The target is a KTSC domain-containing protein from Nakamurella panacisegetis, or possibly one domain of it: MLPAMQRHRVVSTTVASVGYDDRTAVLQIEFVQGQVYEYFMVPASVFHGLMKAASPGRFFGEFIRDKFRFRAL

The starting design is a 77-residue minibinder: MSKVTKEDLYNIKKIFNRFAPDSETERIFDELIEKFSDDKYQEAFYKLLLKMLDALANDDIKKAKKILREMLKEVEQ

Backbone model:
């Protein structure tokens, strides 16, 4: 039995943690103010880009925000 | 369990319009959205849309357009 998704902390003033499930293409982002959002149909290349970004917050704004269907958790 | 929705199609259309606005892709998207059924072609649409989004993320507009035309053929069959 495994957790559905684990998030890993990142170094950012905006993003607190990131999780990704490559079977379902679901990306979870926890923001430093406590909100957690789930983004759907996110390609693995976008997740890898977020994890490699010098500024995860800026990457989110440029490549993820308003690009993918999402829900608040 | 991720499902393709009409919102996903509208979002991807918006991305296409930002990258390569042209009338052909707009017409194809409008036809896909019109013919879309939540119950039909879920697995095929999911796979093709994910590949299209990956192509767009890699700035491969030619591949993204090819996939879009493949999706149209799936609904016209």
């Amino acid at each position: 039995m495994l957790p559905a998704m684990q998030r890993h902390r990142v170094v950012s003033t905006t993003v607190a943690s990131v999780g990704y499930d490559d079977r379902t293409a679901v990306l979870q982002i926890e923001f430093v103010q406590g909100q957690v959002y789930e983004y759907f149909m996110v390609p693995a290349s976008v997740f890898h880009g977020l994890m490699k970004a010098a500024s995860p917050g800026r990457f989110f704004g440029e490549f993820i925000r308003d690009k993918f269907r999402f829900r608040a958790l | 369990m991720s499902k393709v929705t009409k919102e996903d199609l509208y979002n991807i259309k918006k991305i296409f319009n930002r990258f390569a606005p042209d009338s052909e892709t707009e017409r194809i998207f409008d036809e896909l959205i019109e013919k879309f059924s939540d119950d039909k072609y879920q697995e095929a649409f999911y796979k093709l849309l994910l590949k299209m989004l990956d192509a767009l993320a890699n700035d491969d507009i030619k591949k993204a357009k090819k996939i879009l035309r493949e999706m149209l053929k799936e609904v016209e069959q």

Every structure and outcome described here is computed, with each verdict coming from a modelled interface and none from a laboratory measurement.

The binder meets the target with its helix 3, its helix 1 and the loop at its N-terminus. On helix 3, Y46, L49 and L50 gather around the target's M41, L50 also reaches the target's A25 and P43, and L53 rests on P43 and F68. From the same helix, Y46 hydrogen-bonds to the backbone of the target's T24, and D54 to the target's S45.

In the binder's N-terminal loop, V4 lies against the target's M41, while K3 and T5 hydrogen-bond to the target's R69. On helix 1, E7 packs against R69, and D8 forms a salt bridge with it while also touching M41. Further along, the binder's I15 rests on the target's K67, and R18 brings a like charge close to that lysine.

Each trial makes a mutation in the running best, which at first is the starting design, and is compared with it.

Problem: The binder's D54, on helix 3, hydrogen-bonds to S45 in a target helix. What does D54E do?

Solution: Predicted binding is weaker, and the starting design remains the running best. The variant cannot be placed on the target with confidence, so its contacts are uncertain. Glutamate keeps the charge but adds a methylene group, which may carry the carboxylate past the spot where it meets the serine.

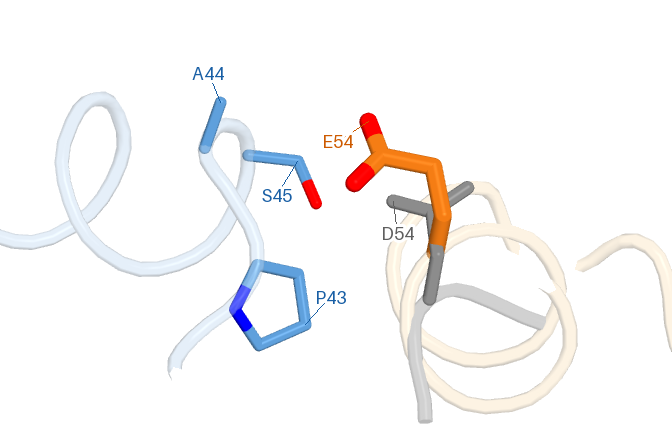
D54E is shown near the target's P43, A44 and S45, with the old side chain in gray, the new one in orange and target residues in blue. Only one of the repeated predictions is pictured each time, with dashes for its possible hydrogen bonds; the text goes by what most predictions agree on, which may be fewer bonds.

Problem: L49, also on the binder's helix 3, lies against the target's M41. How does L49M fare?

Solution: It ranks worse and is dropped. No reliable pose emerges for this variant. Both side chains are hydrophobic, but leucine is branched while methionine is linear and more flexible, so leucine may give M41 a firmer surface to rest on.

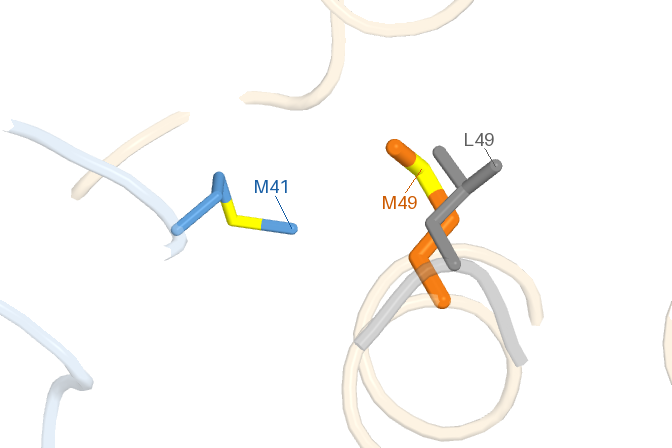
The binder's L49M mutation is drawn beside the target's M41.

Problem: The binder's Y46, on helix 3, packs against the target's M41 and hydrogen-bonds to the backbone of T24. What follows from Y46F, which removes the hydroxyl?

Solution: The result is a large predicted gain, and this becomes the running best. F46 packs against the target's T24, A25 and M41, and the binder's S2 now makes a hydrogen bond to the T24 backbone. A plausible reading is that the ring settles more fully onto this patch without its hydroxyl, while the serine satisfies the backbone instead.

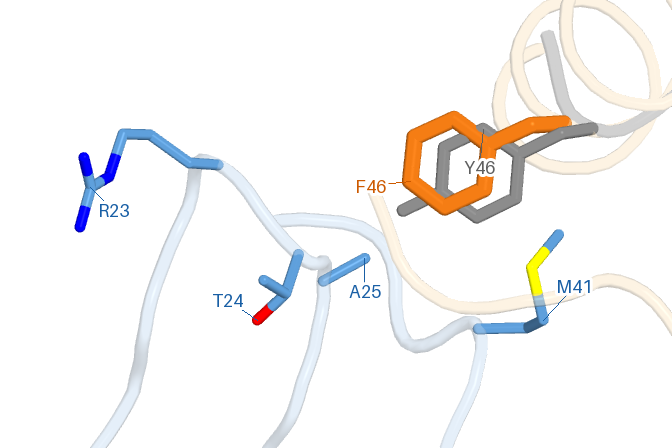
Y46F appears with the target's R23, T24, A25 and M41.

Problem: The binder's F46 now rests on the target's T24, A25 and M41. What is the effect of F46K?

Solution: Predicted binding is much weaker, so phenylalanine stays. The lysine variant has no trustworthy placement on the target. It trades a broad, flat ring for a thin chain with a charged tip, probably a poor match for alanine and methionine side chains.

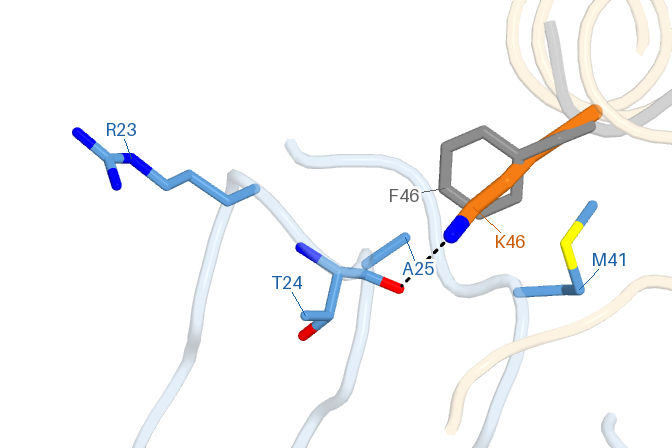
F46K is shown among the target's R23, T24, A25 and M41.

Problem: Glutamine is polar but uncharged. How does F46Q compare with the ring that lies on the target's T24, A25 and M41?

Solution: It ranks far worse and is not kept. Q46 only grazes M41, and the packing on T24 and A25 is gone. This suggests that being neutral is not enough, and that the position needs a sizeable nonpolar surface.

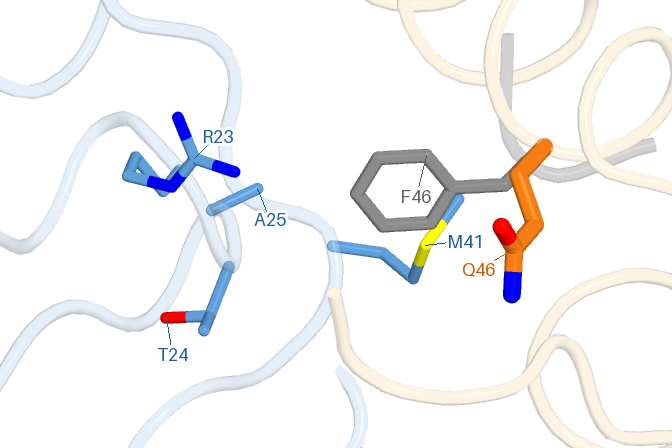
A close-up of F46Q includes the target's R23, T24, A25 and M41.

Problem: Arginine is long and ends in a flat, charged group. What happens when F46R puts it in the phenylalanine's place against the target's T24, A25 and M41?

Solution: Predicted binding is reduced, and the running best keeps F46. R46 packs on M41 and hydrogen-bonds to the T24 backbone, much as the original tyrosine did, while the binder's L50 loses its contact with the target's P43. These partial replacements may explain why arginine costs less than lysine or glutamine. As with tyrosine, bonding to T24 from here seems to be worth less than covering the patch with a nonpolar ring.

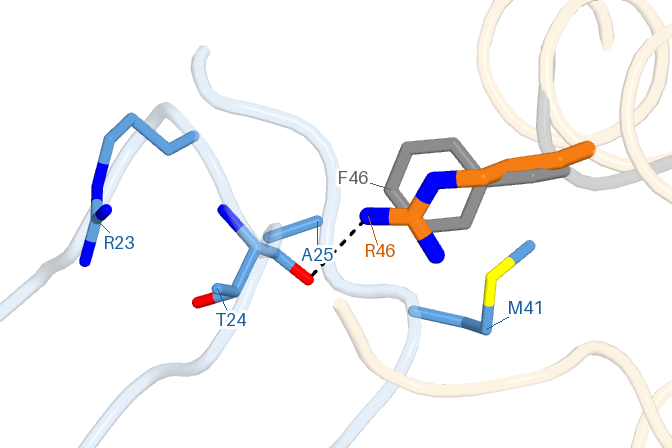
The target's R23, T24, A25 and M41 are drawn around F46R.

Problem: F46N sets a short amide where the binder's ring meets the target's T24, A25 and M41. What is the result?

Solution: The mutation is predicted to be very harmful and is discarded. Where this variant sits is left uncertain. Asparagine is probably too small and too polar to cover the patch, in line with the other replacements at this position.

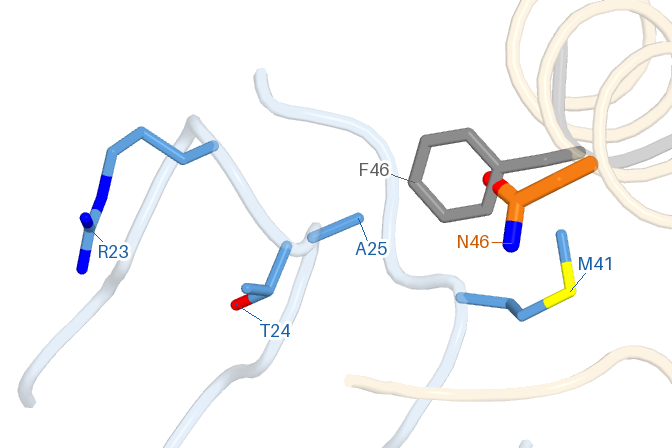
F46N is pictured next to the target's R23, T24, A25 and M41.

Problem: In the running best, L53 on the binder's helix 3 packs against the target's M41, P43 and F68. What does L53Y bring?

Solution: Predicted binding is improved, and L53Y joins Y46F in the running best. Y53 retains those contacts and adds a hydrogen bond to the backbone of the target's K67, while the neighbouring D54 now also packs on the target's P43. Aromatic rings sit well against proline and phenylalanine, and tyrosine appears long enough to reach a polar partner too. The hydroxyl that is better removed at position 46 thus seems to have a use here.

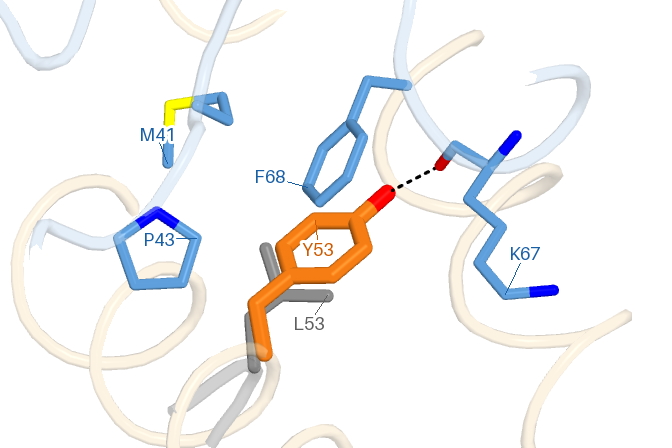
L53Y is shown with the target's M41, P43, K67 and F68.

Problem: T5, in the binder's N-terminal loop, both hydrogen-bonds to the target's R69 and packs against it. How does T5Y turn out?

Solution: It ranks better and is carried forward, making the running best Y46F/L53Y/T5Y. Y5 still packs on R69, but the hydrogen bond is lost, so the contacts alone do not explain the gain. One possibility is that the ring offers arginine a broader face, as in a cation–π interaction.

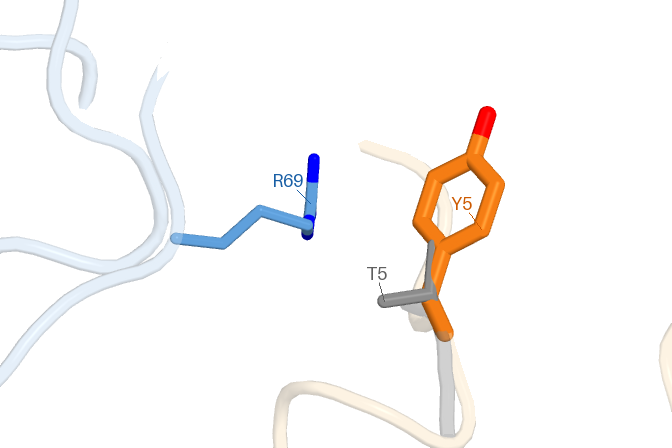
The binder's T5Y mutation is drawn alongside the target's R69.

Problem: K3, in the same loop, hydrogen-bonds to the target's R69 through its backbone. What comes of reversing its charge with K3E?

Solution: There is a large predicted loss, and K3 is retained. The variant yields no dependable pose. The contacts offer little explanation, since glutamate has the same backbone and might even be expected to favor a nearby arginine. The new charge may unsettle the loop, which lies close in sequence to the binder's acidic E7 and D8.

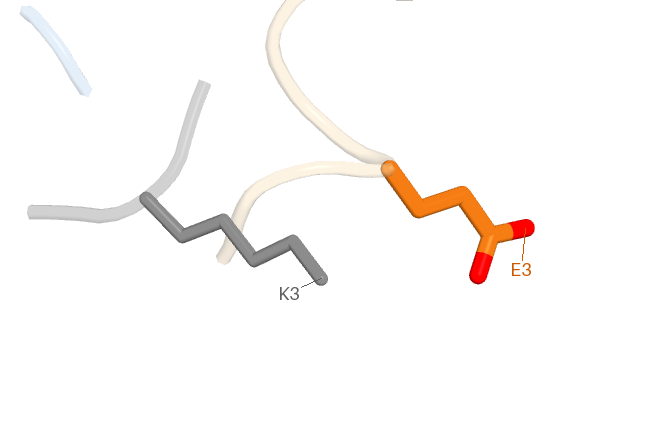
K3E is shown with the variant laid onto the earlier design's pose, and no target residue is close enough to be drawn.

Problem: The binder's D54 now packs on the target's P43 as well as hydrogen-bonding to S45. What does D54T do?

Solution: Predicted binding is sharply reduced, so aspartate stays. The threonine variant's position on the target is unresolved. Threonine can form hydrogen bonds, but it lacks the carboxylate, and its branching near the backbone is less comfortable in a helix. Together with D54E, this suggests that both the reach and the chemistry of aspartate matter.

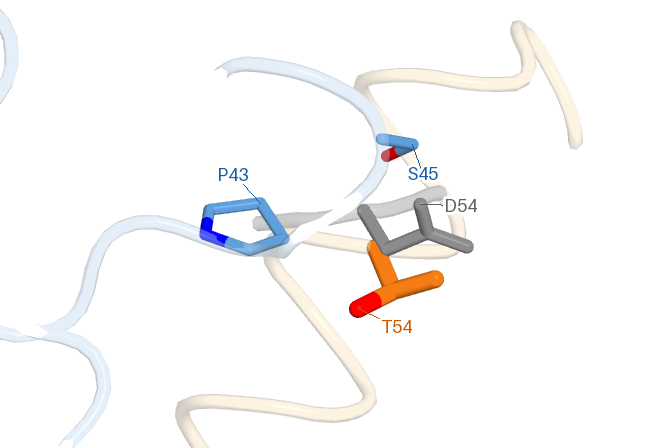
D54T appears beside the target's P43 and S45.

Problem: The binder's Y53 lies on the target's M41, P43 and F68 and bonds to the K67 backbone. How does a different ring, introduced by Y53H, compare?

Solution: It ranks far worse, leaving Y53 in place. No convincing arrangement of the complex is found. Histidine is smaller and more polar than tyrosine, so it probably supplies neither the hydrophobic packing that leucine and tyrosine share nor the reach to K67.

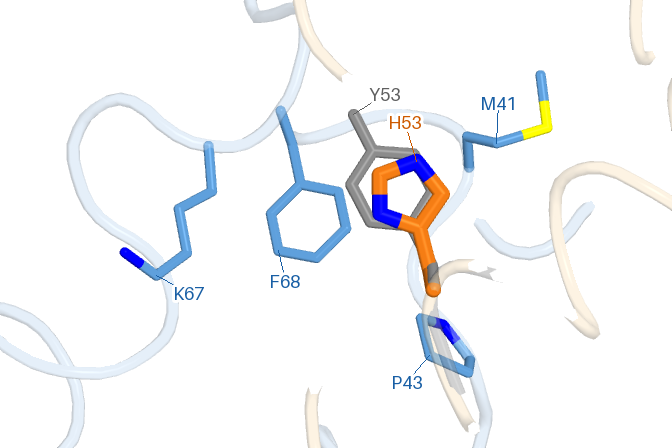
Y53H is shown with the target's M41, P43, K67 and F68, the variant laid onto the earlier design's pose.

Problem: N11, on the binder's helix 1, only brushes the target's K67, F68 and R69. What is the effect of N11K?

Solution: Predicted binding is essentially unchanged, and the running best stays as it is. K11 packs against F68. Any benefit from that contact may be offset by placing a positive charge near K67 and R69.

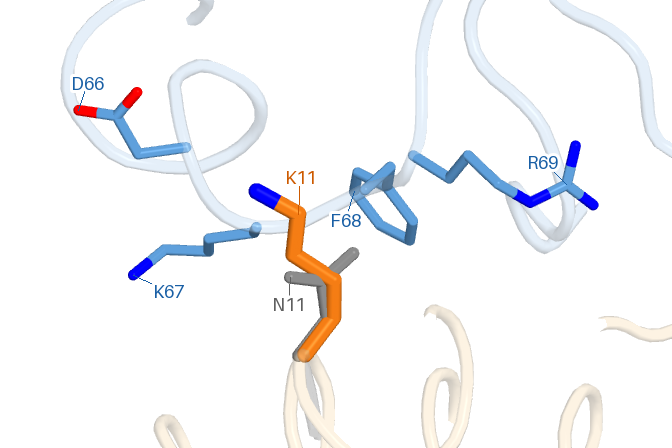
N11K is drawn with the target's D66, K67, F68 and R69.

Problem: What about N11R, at the same position, where asparagine makes only glancing contact with the target's K67, F68 and R69?

Solution: The mutation is predicted to be harmless but no real help, and it is not adopted. R11 packs on F68 and R69. As with lysine, a long, flexible side chain seems to find room here without adding much.

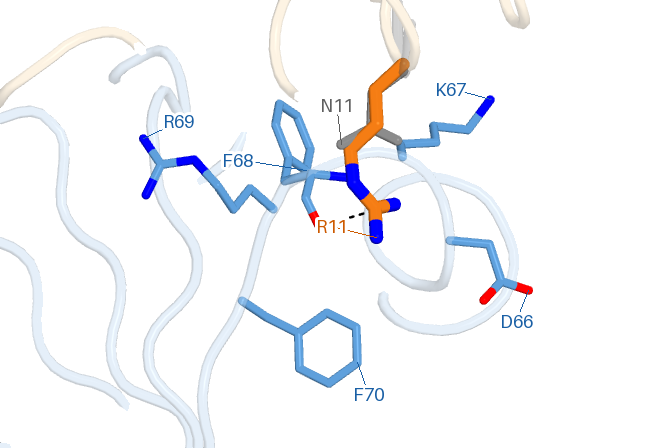
N11R is shown near the target's D66, K67, F68, R69 and F70.

Problem: The binder's first residue, M1, lightly skims the target's R23 and T24. What happens with M1P?

Solution: Predicted binding is far weaker, and M1 stays. The binder takes up a different pose, in which P1 packs against the target's F59 and F63. The faint original contacts do not explain so large an effect, though proline might alter the loop through which S2 and K3 hold the target.

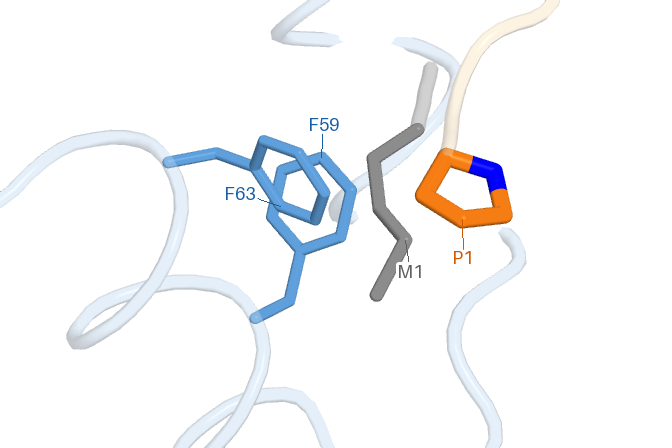
M1P is shown with the target's F59 and F63, the old binder laid onto the new pose.

Problem: N11T places a short, branched side chain where the binder's N11 sits at the fringe of the target's K67, F68 and R69. How does it fare?

Solution: It brings a predicted loss and is set aside. T11 packs on F68, as lysine and arginine do, so that contact does not account for the difference. Threonine may suit helix 1 less well, or fit more awkwardly than those flexible side chains.

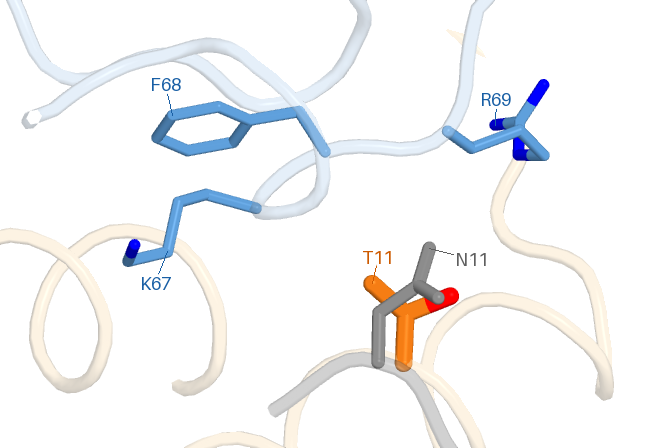
N11T is pictured with the target's K67, F68 and R69.

The overall best design is T5Y/Y46F/L53Y, which has a confidently modelled interface and ranks far better than the start: MSKVYKEDLYNIKKIFNRFAPDSETERIFDELIEKFSDDKYQEAFFKLLLKMYDALANDDIKKAKKILREMLKEVEQ

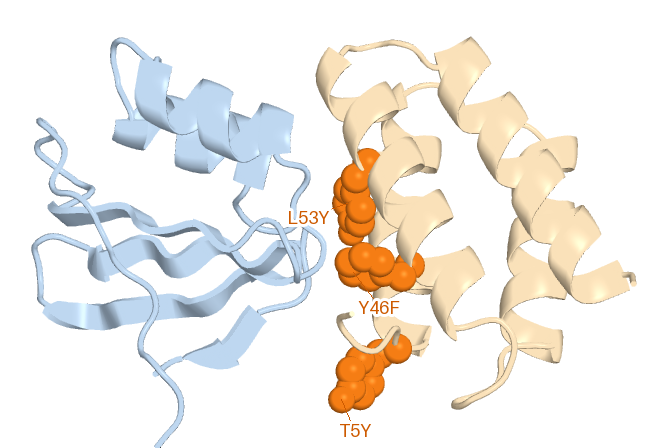
The whole final complex is shown with the target in pale blue, the binder in pale orange and the side chains that differ from the start as orange spheres.

For this target, the predictions favor a hydrophobic face on the binder's helix 3, centred on the target's M41. Position 46 does best with phenylalanine, covering T24, A25 and M41, and worse with every polar or charged alternative tried. Position 53 favors tyrosine, which packs on M41, P43 and F68 and reaches the K67 backbone. Between them, leucine is preferred to methionine at 49, while the untested L50 spans the target's A25, M41, V42 and P43. Position 54 favors aspartate, facing S45.

The rest of the modelled grip comes mainly from the binder's N-terminal region. Tyrosine is favored at position 5 against the target's R69, which the K3 backbone, E7 and D8 also engage, while S2 bonds to the T24 backbone and V4 rests on M41. Position 11 accepts asparagine, lysine or arginine about equally. The predictions argue against proline at 1, glutamate at 3, threonine at 11, histidine at 53, and glutamate or threonine at 54.